Interviewer: The target is a PqqD family protein from Siccirubricoccus: MSCPTGHYSQMPGLRLRPVRELGVCVVFAPAEARLFRLNAQSWLALELCRGGTTAAALRKAWREVVTSDDAEERLRVALDLLLANRLLHHEPAPAEAPMTAAS

The starting design is an 84-residue minibinder: MSEEELREILRAVLRAGLDAWFEEPDPRRKRRITRAIARQFAPDREEEAAETILRIAERYEDEPPDADLYELIFQEVYRALYGQ

The predicted pose of the binder on its target:
């Protein structure tokens, strides 16, 4: 199952403190004054959304780094976690016009 | 995970929270930050940990927040919660 279409971006003002040798990143979210411990895959997903990205561009960048057979599933899990914890914002793609729509 | 690896993660948690804590002018938000640290630092003892972290950090509120101070605070917090 692929990630939902549209645009993904980091919530504003996140502060990251990586522990690179352990593949963990601690994130402070200022709006809610919350801290999170991210594993390597969630951290990668968050970094790839720096400055905003489309779902298509995100999947492409992800697949260049995560080469396992379950790469798409891992991305979906990472994005679900980041969205649920309000570390990412997702702007869905607009609904497509009906196929009978004029021009 | 080894004890040393856990300690490194807890150090990062505390330091990330202290970055925000020292810059925060609002006392209510300062308390929220210490609770956020406590939730990650010692989730089974969140209330005790939050009070401990706040008490220790307040001792140094007027000192310049550098790496040496952060390490001092970490060692005091870790000892208070995990000592012995």
């Amino acid at each position: 199952m692929s990630c939902p279409t549209g645009h993904y971006s980091q919530m504003p003002g996140l502060r990251l403190r990586p522990v690179r040798e352990l593949g963990v990143c601690v994130v402070f979210a200022p709006a809610e004054a919350r801290l999170f411990r991210l594993n390597a895959q969630s951290w990668l997903a968050l970094e790839l959304c720096r400055g905003g990205t489309t779902a298509a561009a995100l999947r492409k960048a992800w697949r260049e780094v995560v080469t396992s057979d379950d790469a798409e599933e891992r991305l979906r899990v990472a994005l679900d976690l980041l969205l649920a914890n309000r570390l990412l914002h997702h702007e869905p793609a607009p609904a497509e016009a009906p196929m009978t729509a004029a021009s | 995970m080894s004890e040393e690896e856990l300690r490194e993660i807890l150090r990062a948690v505390l330091r990330a929270g202290l970055d925000a804590w020292f810059e925060e002018p609002d006392p209510r938000r300062k308390r929220r930050i210490t609770r956020a640290i406590a939730r990650q630092f010692a989730p089974d003892r969140e209330e005790e940990a939050a009070e401990t972290i706040l008490r220790i950090a307040e001792r140094y509120e007027d000192e310049p927040p550098d790496a040496d101070l952060y390490e001092l605070i970490f060692q005091e917090v870790y000892r208070a919660l995990y000592g012995q």

Where does it sit?

Designer: All structures and binding outcomes here are computed predictions, not measurements. The binder's first two helices cover the target's hydrophobic strand residues V26, F28 and L35, bordered by target R15, R17 and R37 and a helical stretch carrying E21 and L22.

Interviewer: Would V13I+A20I outcompete the starting design, our incumbent?

Designer: No, it is predicted to lose badly. In helix 1, binder V13 rests on target V26 and binder A20 on target F28. The variant has no reliable placement. Crowding is plausible, but either mutation could be responsible.

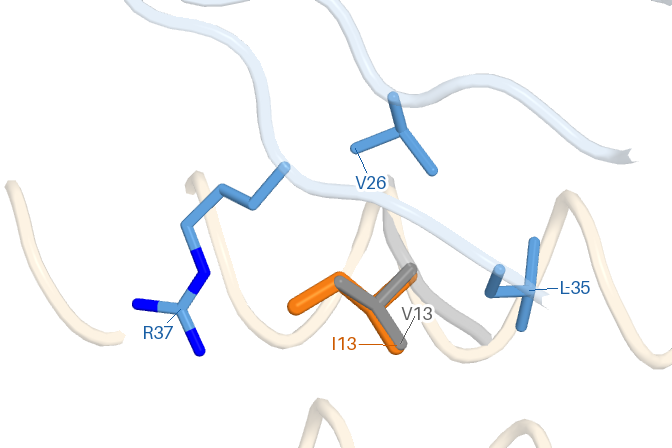
V13I near target V26, L35 and R37, with the old side chain gray, the new orange and target residues blue. Dashes in these pictures mark polar contacts in a single prediction; the text goes by what most predictions agree on, which may be fewer bonds.

Interviewer: Would you expect A12Y+Y70E to help the binder engage?

Designer: No, it should hinder engagement. Binder A12 grazes target R17, V19 and V26, while tyrosine settles against V19 alone. Position 70, in helix 4, loses its faint touch on target R17, and binder R15 stops packing there too.

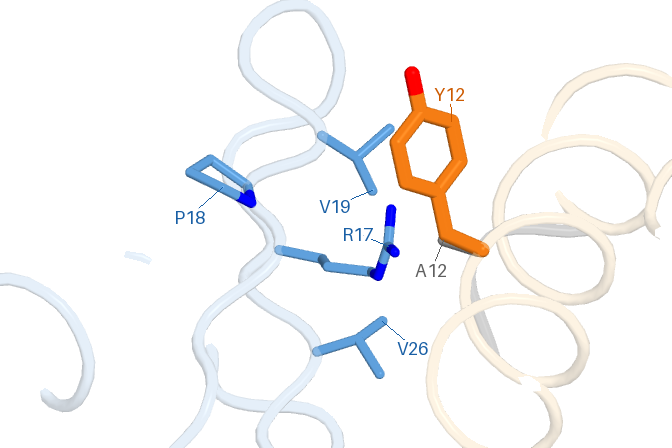
A12Y beside target R17, V19 and V26.

Interviewer: Is V13N+Q40K likely to gain or lose affinity?

Designer: Likely to lose a great deal, with no dependable pose. Asparagine puts a polar group where valine meets target V26. Lysine replaces helix 2's Q40, which hydrogen-bonds to target R37 and the L35 backbone, and its charge may repel that arginine.

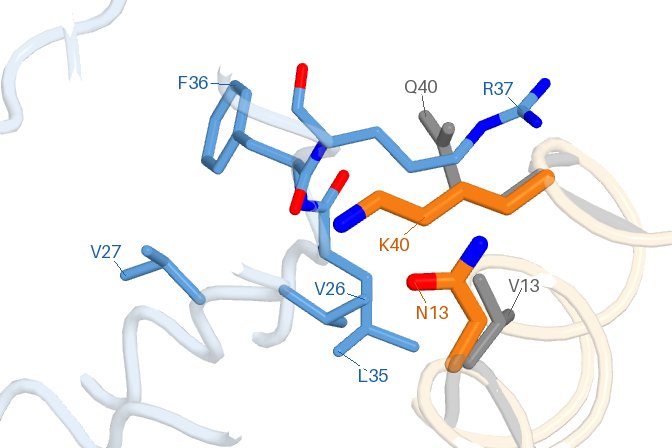
V13N+Q40K overlaid on the incumbent's pose, near target V26, L35 and R37.

Interviewer: Weaker or stronger with E8R+I33K?

Designer: Much weaker, by prediction, and its position is uncertain. Binder E8 only brushes target V19 and L22, whereas binder I33 lies against target F28. Burying a charge by that ring is the likelier problem, though this trial cannot isolate it.

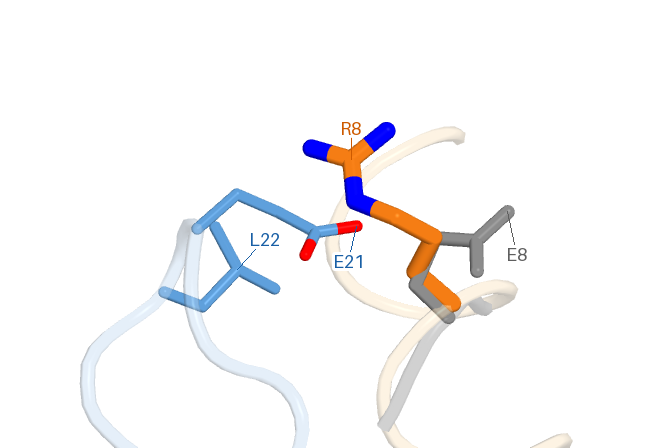
E8R overlaid on the incumbent's pose, near target E21 and L22.

Interviewer: Suppose E8N+A12E were introduced. What happens to binding?

Designer: It would probably weaken. Binder N8 grazes target E21, and binder E12 gains a salt bridge to target R17 and packing on V19. These favorable-looking contacts don't explain the loss.

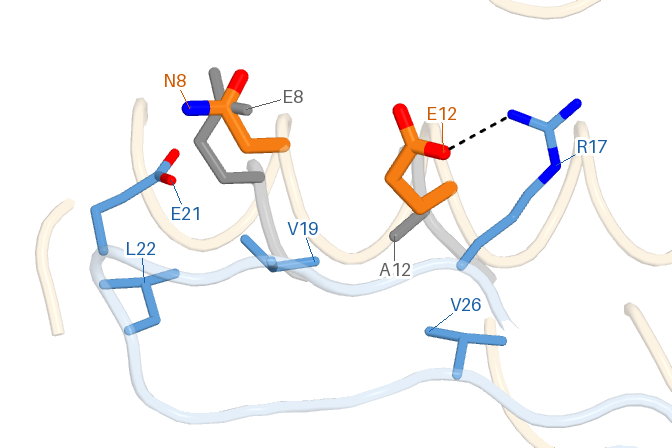
E8N+A12E with target R17, V19 and E21.

Interviewer: Would R15Q+R29Q outcompete the incumbent?

Designer: Plausibly not; they are predicted to be evenly matched. Binder Q15 replaces a like-charge encounter with target R17 by a hydrogen bond, but position 29 loses its bond to the target's P30 backbone. The effects may cancel, and the incumbent stays.

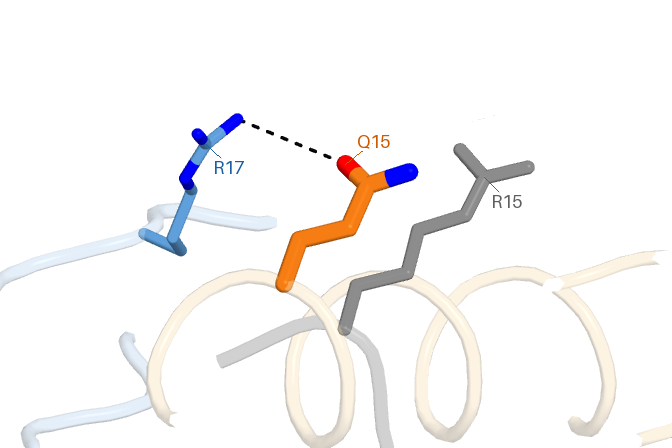
R15Q beside target R17.

Interviewer: Would you expect E8D+V13L to help?

Designer: No, it should hinder engagement severely. Binder D8 remains marginal, skimming target V19. Binder L13 keeps target V26 and also reaches R37. As with isoleucine, extra bulk here may keep the helix from seating well.

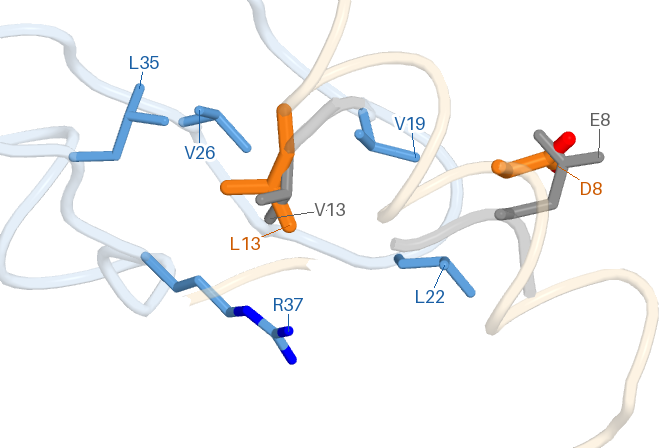
E8D+V13L among target V19, V26 and R37.

Interviewer: Assess Q40A+D68A: affinity gained or lost?

Designer: Likely lost, by a wide margin. Binder A40 still touches target L35 and bonds to R37 through its own backbone, but glutamine's side-chain hydrogen bonds disappear. Binder position 68 has no lasting target contact either way, so suspicion falls on Q40A.

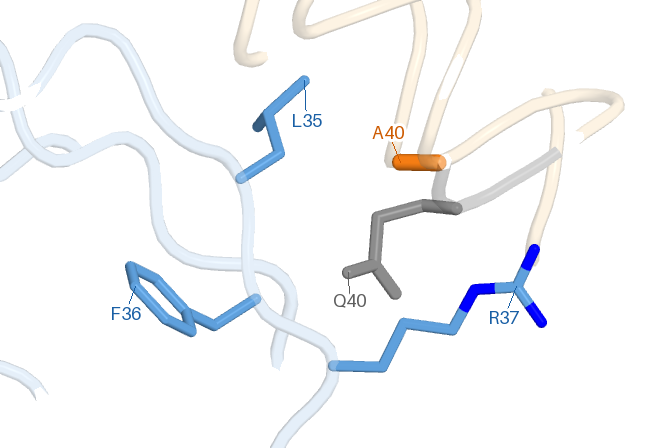
Q40A beside target L35, F36 and R37.

Interviewer: Weaker or stronger with A12V+I33L?

Designer: Predicted weaker. Binder V12 presses against target R17, V19 and V26, and binder L33 keeps target F28 while adding A33. However, binder R15 leaves target R17, and binder Q40 trades its bond to target R37 for contact with F36. The new packing may shift the interface unfavorably.

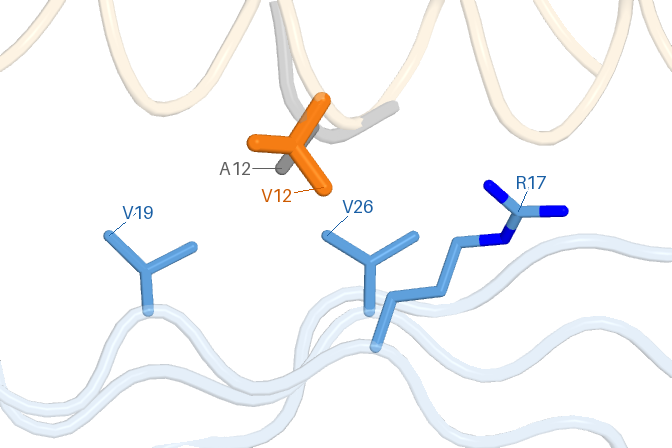
A12V facing target R17, V19 and V26.

Interviewer: What would Q40N+Y82F do to binding?

Designer: It would probably weaken. Binder N40 keeps an amide but misses the target's L35 backbone, presumably for lack of reach, and bonds to target R37 through its own backbone. Binder position 82 makes no steady contact before or after.

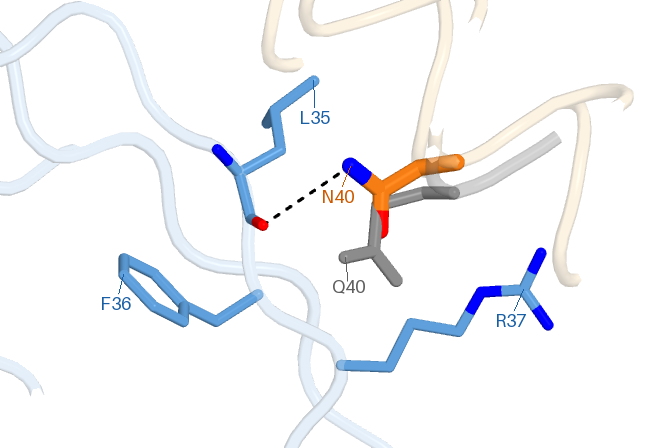
Q40N near target L35, F36 and R37.

Interviewer: Would D19V+A36W outcompete the incumbent?

Designer: No, it is expected to lose heavily, and no clear pose emerges. Valine cannot make binder D19's salt bridge to target R17, and tryptophan may not fit where binder A36 meets target L35.

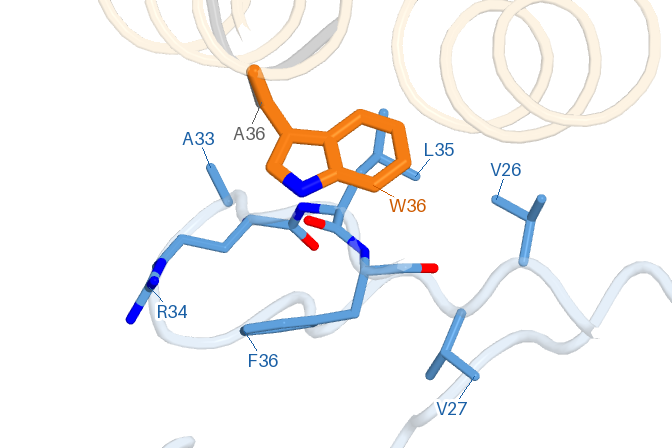
A36W overlaid on the incumbent's pose, near target A33, R34 and L35.

Interviewer: Would you expect I9L+Q40N to help?

Designer: No, engagement should suffer. Binder L9 keeps target R37 but loses L22. This time binder N40 reaches the target's L35 backbone and misses R37, so neither asparagine variant reproduces glutamine's bonding.

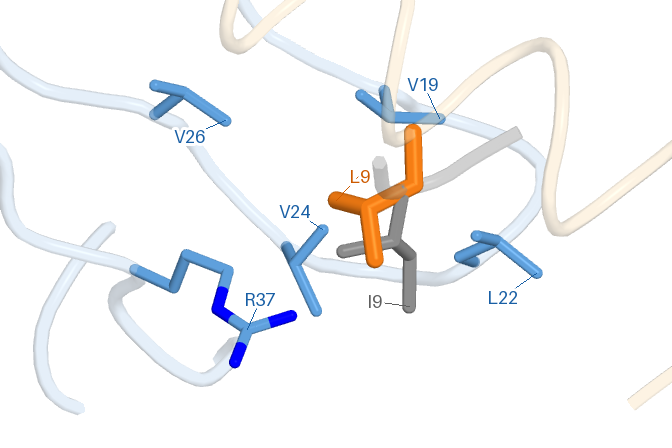
I9L near target L22, V24 and R37.

Interviewer: Is E8L+G17A likely to gain or lose affinity?

Designer: Likely to gain, and it becomes the incumbent. Binder L8 lies against target E21, removing a negative charge near that glutamate. Binder G17 hardly reaches target L35, whereas alanine meets F28 and generally stabilizes helices. Target L35 also exchanges binder I37 for V13. Either mutation, or both, could supply the gain.

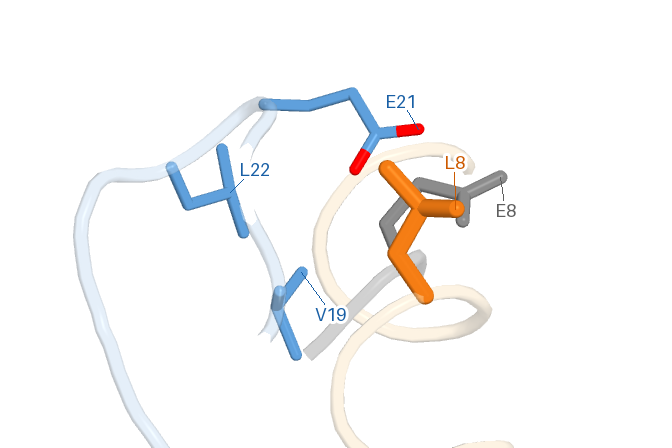
E8L beside target V19, E21 and L22.

Interviewer: Weaker or stronger with L10K+A17N added?

Designer: Far weaker in the prediction, without a trustworthy pose. Binder L10 just touches target R37, which could repel lysine, and asparagine brings a larger, polar group where binder A17 meets target F28.

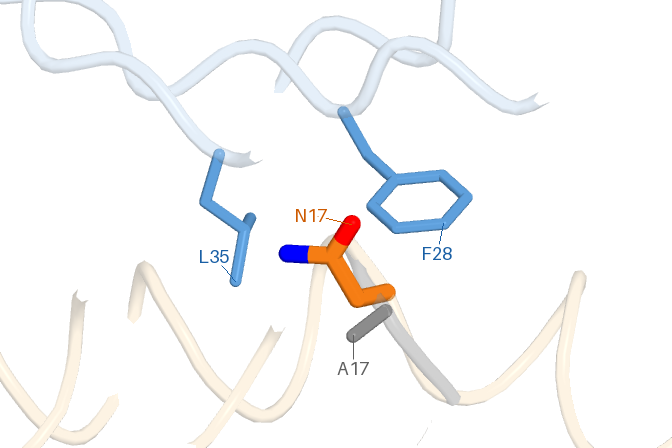
A17N overlaid on the incumbent's pose, near target F28 and L35.

Interviewer: Suppose R15W+A16K were introduced. What then?

Designer: Binding would probably weaken sharply, and the binder's placement becomes unclear. Both original residues lean on target R17. Lysine may bring unwelcome length and charge there, though tryptophan's bulk could also matter.

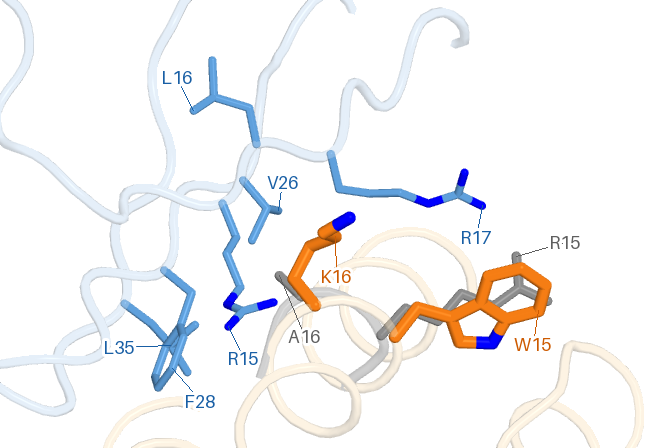
Binder R15W+A16K near target R17, V26 and F28.

Interviewer: Would V13A+A20H outcompete the incumbent?

Designer: Yes, it is predicted to, and it takes over. Binder A13 gives up target V26 but keeps L35. Binder H20 retains target F28, adds packing against target R15 and P30, and hydrogen-bonds to that arginine and the G13 backbone. Histidine offers polar bonds that isoleucine cannot, although the smaller residue at 13 may also contribute.

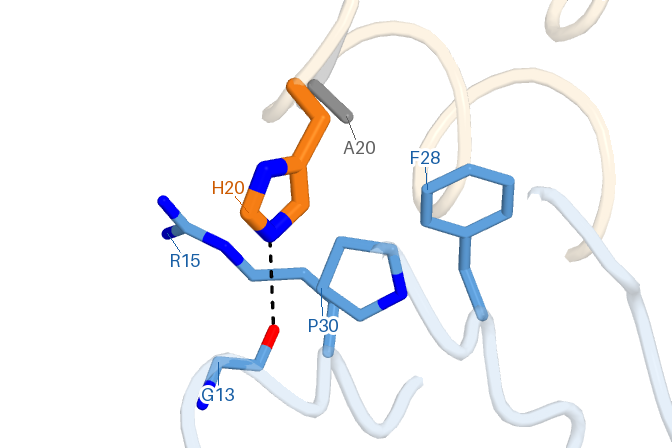
A20H among target G13, R15, F28 and P30.

Interviewer: Would you expect I9L+R15F to help?

Designer: No, predicted engagement is about the same, so the incumbent stays. Binder L9 keeps target L22 and R37, and binder F15 lies against target R17 without charge repulsion. Binder L8 and I37 gain packing while Q40 loses its bond to target R37, possibly an even trade.

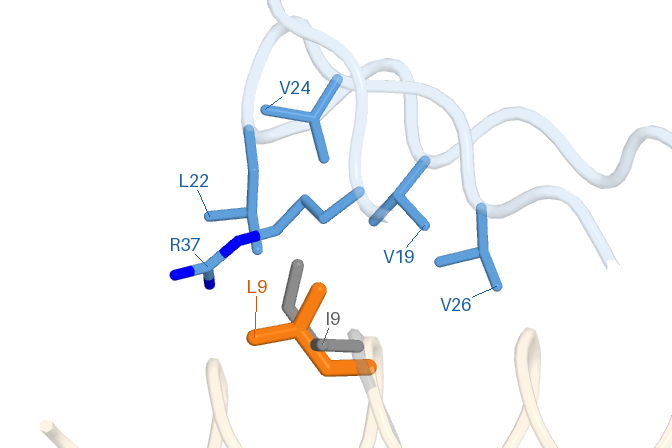
I9L with target V19, L22 and R37.

Interviewer: Which design comes out best overall?

Designer: The one carrying E8L+V13A+G17A+A20H, predicted to bind far better than the start, with a confidently modelled interface: MSEEELRLILRAALRAALDHWFEEPDPRRKRRITRAIARQFAPDREEEAAETILRIAERYEDEPPDADLYELIFQEVYRALYGQ

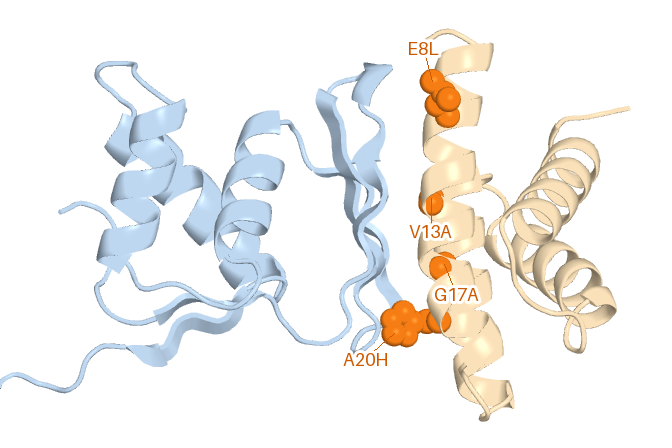
The final complex, with the target pale blue, the binder pale orange and side chains that differ from the start as orange spheres.

Interviewer: What does this target want from a binder?

Designer: The predictions favor small side chains where helix 1 crosses target R17, V26, F28 and L35: alanines at binder positions 12, 13, 16 and 17. Larger residues suit the ends, with binder L8 and I9 by target E21 and L22, and binder H20 bonding to target G13 and R15. Binder D19 and E23 supply acidic partners for target R17 and R15, respectively.

On helix 2, they favor hydrophobic I33 against target F28, and glutamine at 40 beside target L35 and R37. Binder position 15 appears more tolerant.

They disfavor variants with extra bulk at binder 12, 13 or 36, polar or charged groups against the hydrophobic patch, lysines near the target's arginines, or a shorter residue at 40. Because the mutations come in pairs, these single-position preferences remain inferences.